Client: The site features a tyrosine, second from the end of the target's chain, that meets two loops of my nanobody. The target is a DUF2493 domain-containing protein, or possibly one domain of it.

Target: MKIAVIGSRTFDDAKFLSETLDAHNISLLISGGASGADALAEQYAHQKGVKTHIIKPDYKRFGRGATFVRNKEIVLSSEMLIAFWDGKSKGTQYTIEMARTHNVKVQVKYF

Starting nanobody: QVQLQESGGGLVQAGDSLRLSCAASGRTFRNRVMGWFRQAPGKEREFVAASVSKTFYADSVKGRFTISRNNAKNTVYLQMNSLKPEDTAVYYCVAARYVDEVTGLLDSRVDYWGQGTQVTVSS

A model of the two together, with the target as the first chain:
């Protein structure tokens, strides 16, 4: 299954992330290359030998809209999105909403 | 070391209301998941409600129970309305780090348990 991991930059619990992802058979881990949840997911994939697809914002091409374009690409590339969300960060909120609008399966872990 | 102390339990009649309180001592729980579990005699502990940035409820209590919190006092409350004999249980205040949007708070994810307060609802 192609799984995207998103979440708040304040998420710092590698053990909980590993336990969450261990429940899935992951063929491709998709990440935005940010700190927090993204970074921990990339570390998880490295340790487990899971293939990754890291989609970073292209600020040179898209300017201030780069993160929105990148987040849409993450959603459209995935079969499932797992979010580690503080319930407050707007970037994570908008990406969750976009995934639901595009009928991508979503799991949200509030912290 | 964190301690959770419940209060407000007791004996009531079906249809009555009751408010449980839980005071946390030690560290602040300002950004922690706080919640309630209950255990009826001979049954497993079950999730009742949780509060973090939003609130979560077990289906059996939706519309009847309301969780709230006062972060300044490190206190969480459970307002229980329209009580039924099936609500008879020991109610435990809990603290955790995470809650799932769909499954709520799992027993295995609880970091701290209160001692419990008895709620008995007679018909």
């Amino acid at each position: 299954m192609k799984i995207a991991v998103i979440g708040s930059r304040t998420f710092d619990d590698a053990k909980f992330l590993s336990e969450t992802l261990d429940a899935h058979n992951i063929s491709l881990l998709i990440s935005g290359g940010a700190s927090g949840a993204d970074a921990l997911a990339e570390q998880y994939a490295h340790q487990k030998g899971v293939k990754t697809h890291i989609i970073k914002p292209d600020y040179k091409r898209f300017g201030r809209g780069a993160t929105f374009v990148r987040n849409k690409e993450i959603v459209l590339s995935s079969e499932m999105l797992i979010a580690f969300w503080d319930g407050k960060s707007k970037g994570t909120q908008y990406t969750i909403e976009m995934a639901r609008t595009h009928n991508v399966k979503v799991q949200v872990k509030y912290f | 070391q964190v301690q959770l102390q419940e209060s407000g339990g007791g004996l009531v009649q079906a249809g009555d209301s009751l408010r449980l309180s839980c005071a946390a001592s030690g560290r602040t729980f300002r950004n922690r998941v706080m919640g309630w579990f209950r255990q009826a005699p001979g049954k497993e502990r079950e999730f009742v409600a949780a509060s973090v940035s939003k609130t979560f409820y077990a289906d059996s209590v939706k519309g009847r129970f309301t969780i709230s919190r006062n972060n300044a006092k490190n206190t969480v409350y459970l307002q229980m309305n329209s009580l039924k004999p099936e609500d008879t249980a020991v109610y435990y205040c809990v603290a955790a780090r995470y809650v799932d949007e769909v499954t709520g708070l799992l027993d295995s994810r609880v970091d701290y348990w209160g001692q419990g307060t008895q709620v008995t609802v007679s018909s």

How do they fit together?

Consultant: All the structures and outcomes here are computed predictions, and none comes from an assay. Numbering runs sequentially along each chain, without an antibody scheme. That tyrosine is the target's Tyr110, on a strand that begins around Gln107. The binder's CDR2 leans on its ring, while CDR3 pairs with the strand's backbone and reaches the target's Asp13, Phe16, Glu19 and Arg100. The starting design is our first reference.

Client: What happens with serine 53 to glutamine plus phenylalanine 56 to arginine?

Consultant: The pair is expected to hurt. In CDR2, Ser53 rests against the target's Gly87 and Phe56 against its Tyr110. The variant has no reliable placement on the target. Crowding at the glycine or losing the aromatic contact could be responsible.

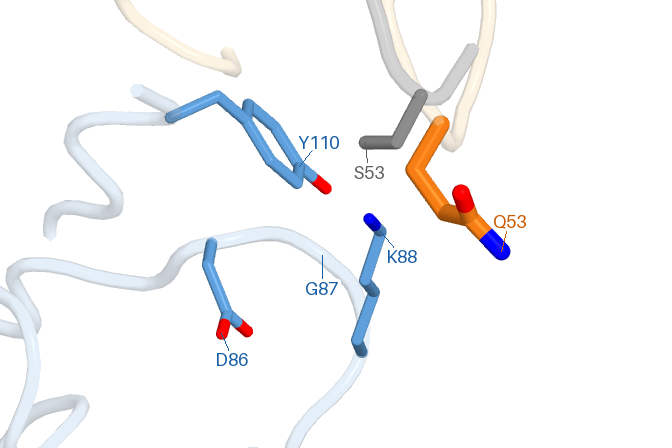
Serine 53 to glutamine, with the old side chain gray, the new one orange, and target residues Asp86, Gly87, Lys88 and Tyr110 blue. The close-ups each come from a single predicted structure, whose polar contacts are dashed; a bond that most other predictions lack is treated as absent in the text.

Client: And tyrosine 98 to arginine, in CDR3?

Consultant: That is expected to hurt badly. Tyr98 lies among the target's Phe11, Phe16 and Phe111 and hydrogen-bonds to its Asp13. With arginine, no dependable complex emerges. The aspartate might seem inviting, but a charged group probably suits this mostly oily patch poorly.

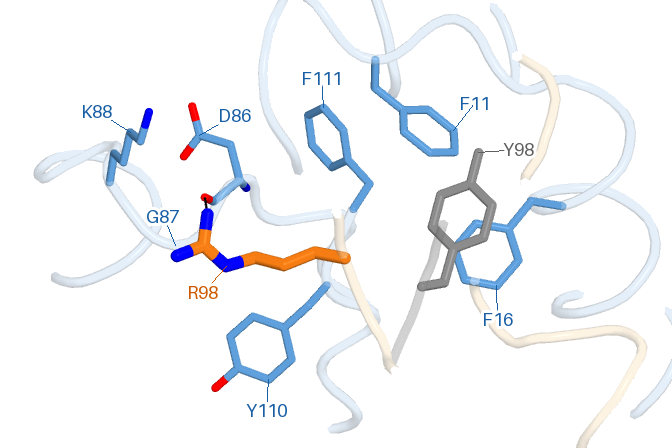
Tyrosine 98 to arginine, with target Phe11, Phe16 and Phe111.

Client: How about aspartate 100 to threonine?

Consultant: Expect it to hurt a great deal. The binder's Asp100 lies against the target's Lys109 and forms a salt bridge with it. Threonine cannot supply the negative charge, which may be why the binding arrangement becomes uncertain.

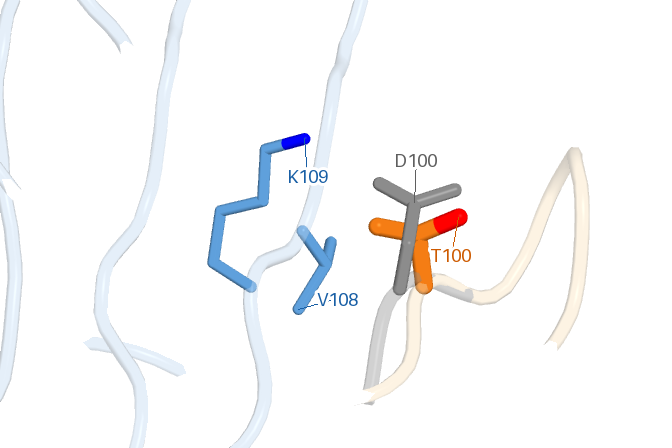
Aspartate 100 to threonine, with target Val108 and Lys109.

Client: What does valine 102 to glutamate do?

Consultant: It is expected to help, and this variant becomes the reference. Neither side chain holds a lasting target contact from this CDR3 position, so the contacts leave the gain unexplained. A polar group may simply suit an exposed spot.

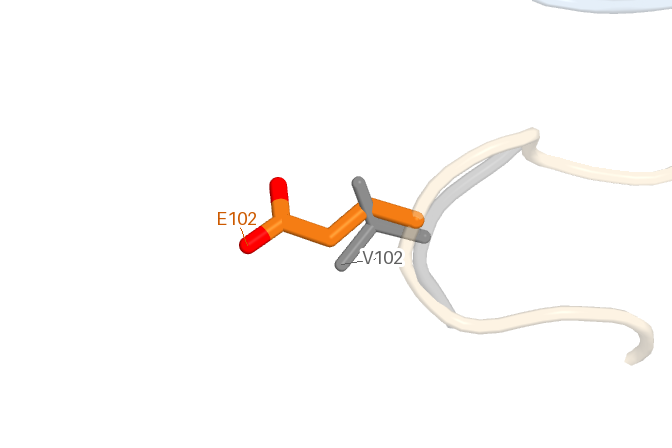
Valine 102 to glutamate, with no target residue near enough to draw.

Client: Suppose we combine valine 99 to serine with arginine 109 to methionine.

Consultant: Together they are expected to hurt severely. Val99 makes a backbone hydrogen bond with the target's Tyr110, and the binder's Arg109 touches target Phe16 while pairing with Glu19. The variant cannot be placed with confidence. Methionine forfeits the charge pair and serine may loosen the strand pairing, but their effects cannot be separated.

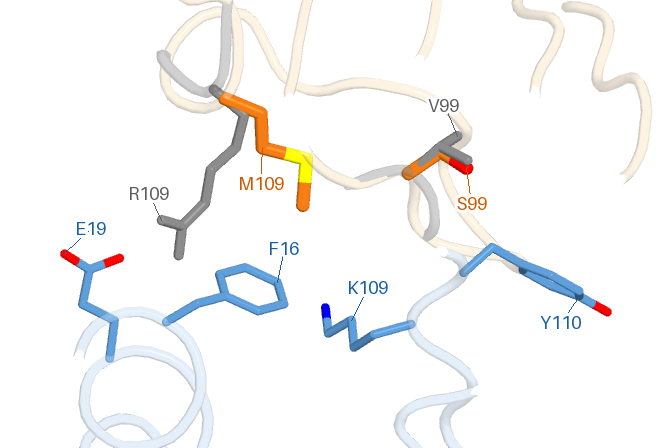
Valine 99 to serine and arginine 109 to methionine, with target Phe16, Glu19, Lys109 and Tyr110.

Client: And lysine 54 to proline?

Consultant: This mutation is expected to hurt. Both residues touch the target's Tyr110, so no lost contact accounts for it. Proline restricts the backbone and might distort CDR2.

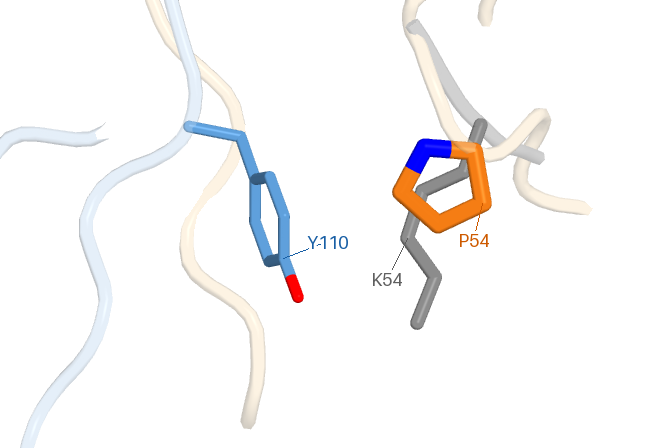
Lysine 54 to proline, with target Tyr110.

Client: What about tyrosine 98 to isoleucine with valine 99 to phenylalanine?

Consultant: The combination is expected to help, and both mutations enter the reference. Ile98 keeps the target's Phe16 and Phe111 but gives up Phe11 and Asp13, including the hydrogen bond. Phe99 retains the backbone bond to target Tyr110 and now nestles against that residue, as does the binder's Val52. Better nonpolar fit may outweigh the lost bond, though neither mutation can take the credit alone.

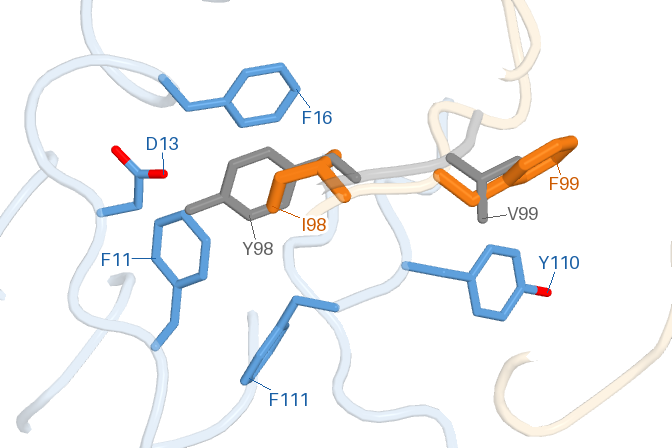
Tyrosine 98 to isoleucine and valine 99 to phenylalanine, with target Phe11, Asp13, Phe16, Tyr110 and Phe111.

Client: How does isoleucine 98 to tryptophan fare alongside arginine 109 to valine?

Consultant: They are expected to hurt greatly. The reference has Ile98 against the target's Phe16 and Phe111, and Arg109 against its Phe16 and Glu19, whereas the variant finds no trustworthy fit. Tryptophan may be too bulky, and valine cannot form the salt bridge. Either could be enough.

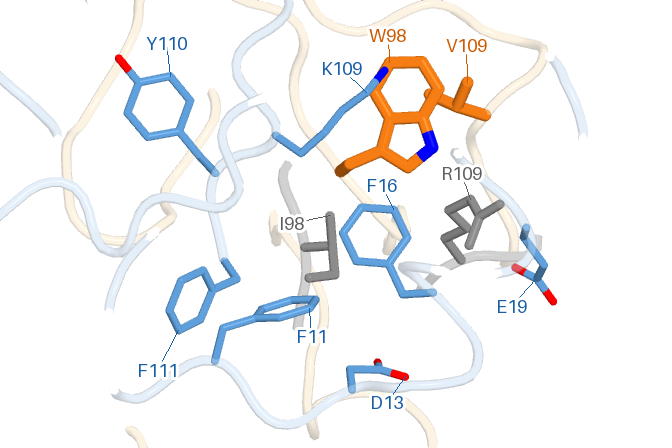
Isoleucine 98 to tryptophan and arginine 109 to valine, with target Phe11, Phe16, Glu19 and Phe111.

Client: What about phenylalanine 29 to serine, in CDR1?

Consultant: It is expected to help a great deal, so it joins the reference. Neither residue touches the target consistently. Elsewhere, the binder's Arg32 comes near the like-charged target Lys88, and Phe99 stops leaning on target Tyr110. Neither shift explains a gain. Perhaps the smaller residue lets CDR1 settle differently.

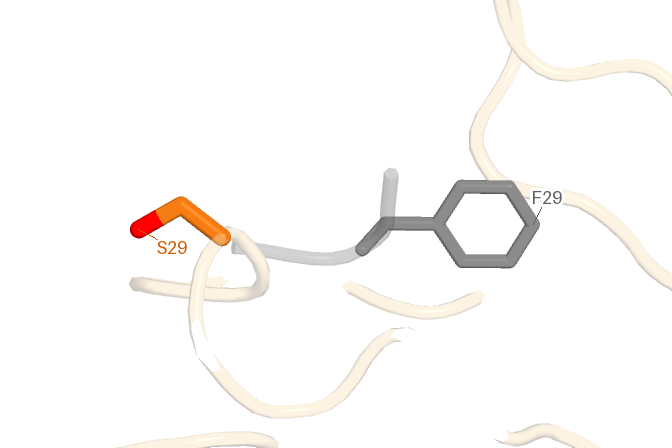
Phenylalanine 29 to serine, with the old binder laid onto the new pose and no target residue near enough to draw.

Client: And aspartate 100 to tryptophan?

Consultant: That one is expected to hurt heavily. In this reference, Asp100 touches the target's Phe16 as well as pairing with its Lys109. Tryptophan leaves the docking unresolved. Like threonine, it removes the charge, and its bulk may add to the trouble.

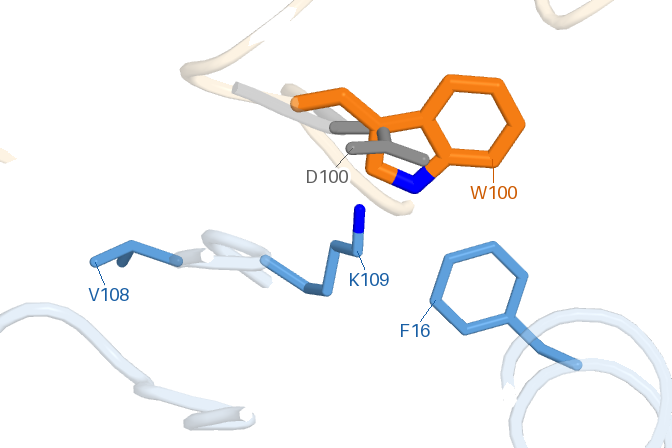
Aspartate 100 to tryptophan, with target Phe16, Val108 and Lys109.

Client: What comes of arginine 32 to tyrosine?

Consultant: It is expected to hurt substantially. From CDR1, Arg32 hydrogen-bonds to the backbone of the target's Asp86 and Phe111, while tyrosine holds no stable contact. The binder's Arg97 also loses its salt bridge to target Asp13, although Phe99 regains Tyr110. Arginine's bonds seem worth more than any repulsion from target Lys88.

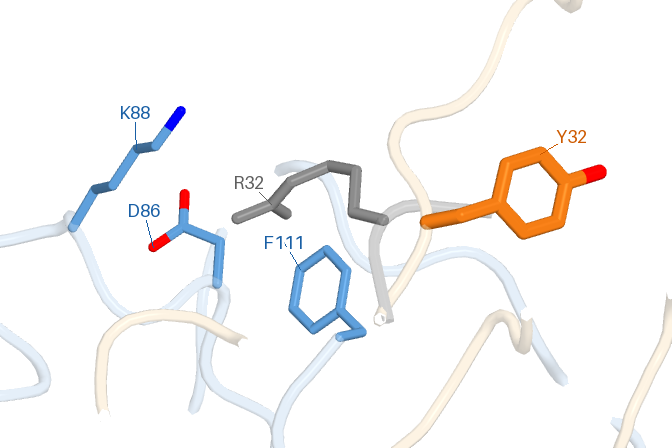
Arginine 32 to tyrosine, with target Asp86, Lys88 and Phe111.

Client: Valine 52 to alanine?

Consultant: Expect this to hurt a lot. Val52 in CDR2 touches the target's Tyr110, and alanine falls short of it. Phe99 regains contact with that tyrosine, apparently without making up for the missing nonpolar support.

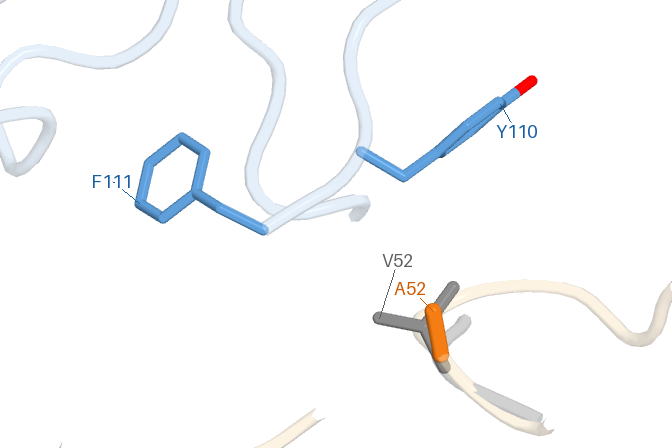
Valine 52 to alanine, with target Tyr110 and Phe111.

Client: And valine 52 to tryptophan together with glutamate 101 to arginine?

Consultant: This variant is expected to hurt sharply. Besides Val52's contact, the reference has Glu101 salt-bridged to the target's Arg100, bonded backbone to backbone with its Val108, and lying against Val108 and Tyr110. No credible complex survives the two mutations. Arginine would face a like charge and tryptophan might crowd the tyrosine, so the blame cannot be assigned.

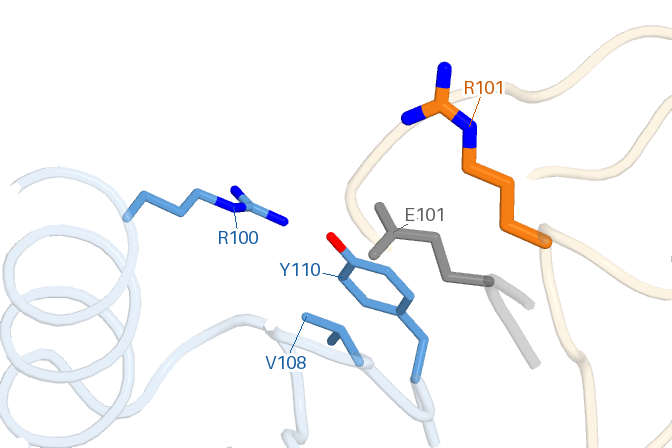
Glutamate 101 to arginine, with the variant laid onto the earlier design's pose beside target Arg100, Val108 and Tyr110.

Client: What does glutamate 102 to serine change?

Consultant: It is expected to make little difference, so the reference stays. By now Glu102 touches the target's Gln107. Serine keeps that contact and adds a hydrogen bond to target Lys109, while Ile98 picks up target Phe11. Negative charge looks unnecessary here, and extra contacts need not mean a better design.

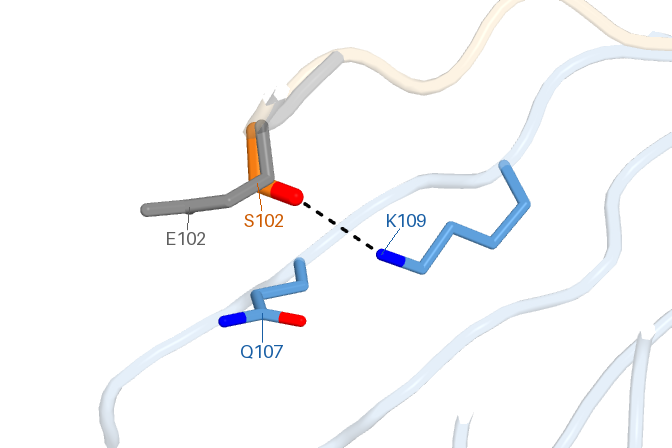
Glutamate 102 to serine, with target Gln107 and Lys109.

Client: How about lysine 54 to arginine plus glutamate 101 to aspartate?

Consultant: The expected effect is about neutral, and neither is kept. Arg54 touches the target's Tyr110 as lysine does. The shorter Asp101 trades the salt bridge with target Arg100 for one with Lys109. It keeps the backbone pairing with Val108, adds another bond there, and touches Gln107 instead of Tyr110, which Phe99 regains. Both charges are preserved, which may explain the tolerance.

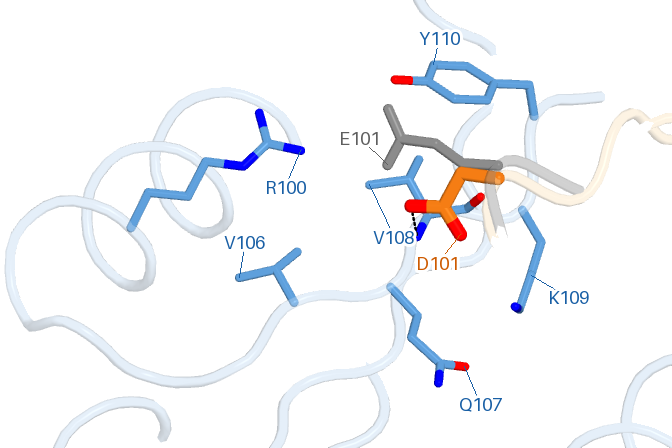
Glutamate 101 to aspartate, with target Arg100, Gln107, Val108, Lys109 and Tyr110.

Client: And arginine 97 to histidine?

Consultant: Expect it neither to help nor to hurt appreciably, so Arg97 stays in CDR3. Its salt bridge with the target's Asp13 becomes a hydrogen bond and close contact from histidine. A polar partner seems sufficient for that aspartate.

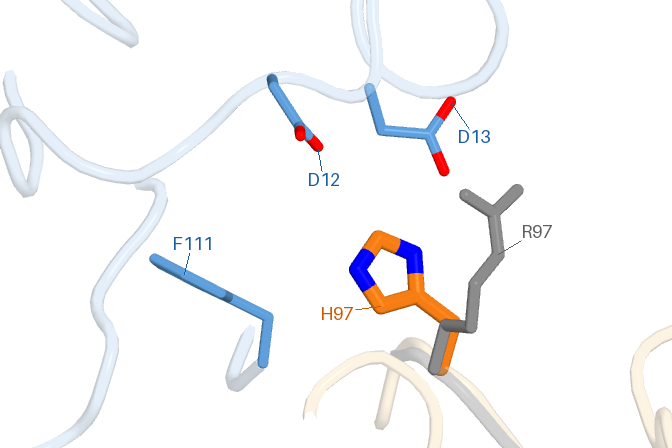
Arginine 97 to histidine, with target Asp12, Asp13 and Phe111.

Client: What happens with aspartate 100 to asparagine?

Consultant: It is expected to hurt, though less than threonine or tryptophan. Asparagine still touches the target's Lys109, as Ile98 now does, but a hydrogen bond replaces the salt bridge and the contact with target Phe16 goes. Since the shape barely changes, the charge itself probably matters.

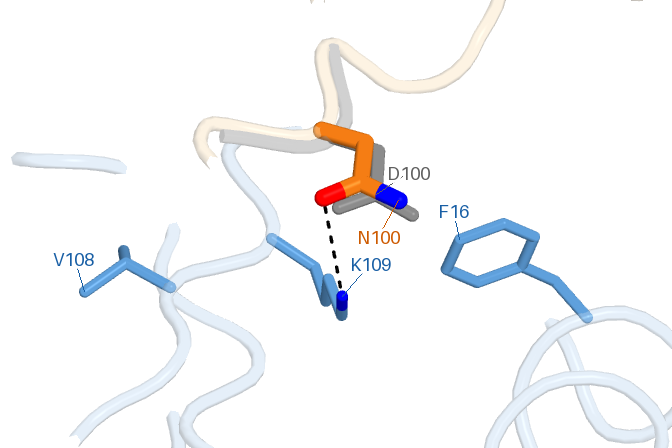
Aspartate 100 to asparagine, with target Phe16, Val108 and Lys109.

Client: And serine 53 to leucine?

Consultant: That mutation is expected to hurt considerably. Leucine still meets the target's Gly87, and Phe99 gains contact with target Tyr110 while Glu101 gains a hydrogen bond to it. These contacts do not explain the loss. The spot may favor a small residue, which would also fit the glutamine variant.

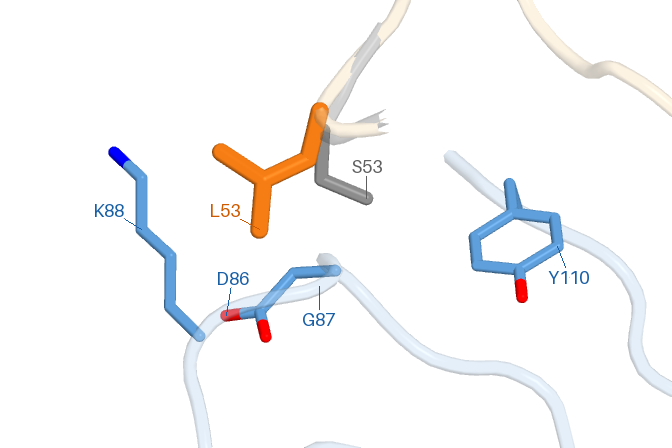
Serine 53 to leucine, with target Asp86, Gly87, Lys88 and Tyr110.

Client: Which design comes out best overall?

Consultant: The one carrying phenylalanine 29 to serine, tyrosine 98 to isoleucine, valine 99 to phenylalanine and valine 102 to glutamate. It is predicted to be far better than the start, with a confidently modelled interface that also pairs the binder's Arg30 with target Asp12.

Final nanobody: QVQLQESGGGLVQAGDSLRLSCAASGRTSRNRVMGWFRQAPGKEREFVAASVSKTFYADSVKGRFTISRNNAKNTVYLQMNSLKPEDTAVYYCVAARIFDEETGLLDSRVDYWGQGTQVTVSS

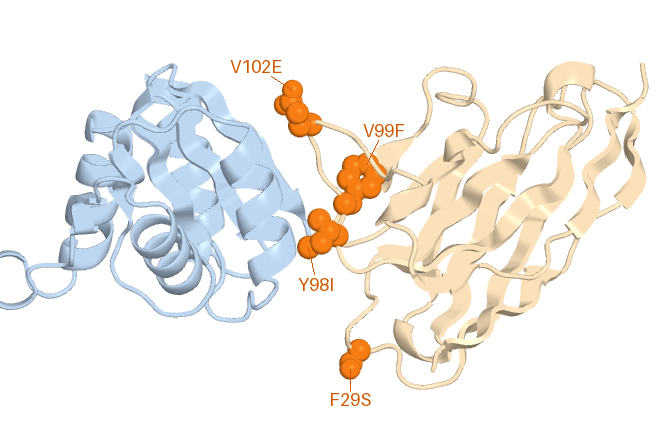
The whole final complex, with the target pale blue, the binder pale orange, and side chains that differ from the start as orange spheres.

Client: So what does this target want from a binder?

Consultant: The predictions favor a CDR3 that pairs with the backbone of the target's Val108 and Tyr110 through binder positions 101 and 99, with Val52, Lys54 and Phe56 gathered around the tyrosine. They favor a nonpolar residue such as isoleucine at binder position 98, facing target Phe16, alongside phenylalanine at 99.

Among the binder's charges, Asp100 opposite target Lys109 and Arg32 reaching the target's backbone have the clearest support. An acid at 101 and Arg109 opposite target Glu19 look worth keeping, though the evidence comes only from paired mutations. Position 97 accepts arginine or histidine, 102 accepts glutamate or serine, and serine is preferred at 29 despite making no steady contact.

The predictions argue against neutralizing binder position 100, putting arginine at 98, shrinking 52, enlarging 53 or placing proline at 54.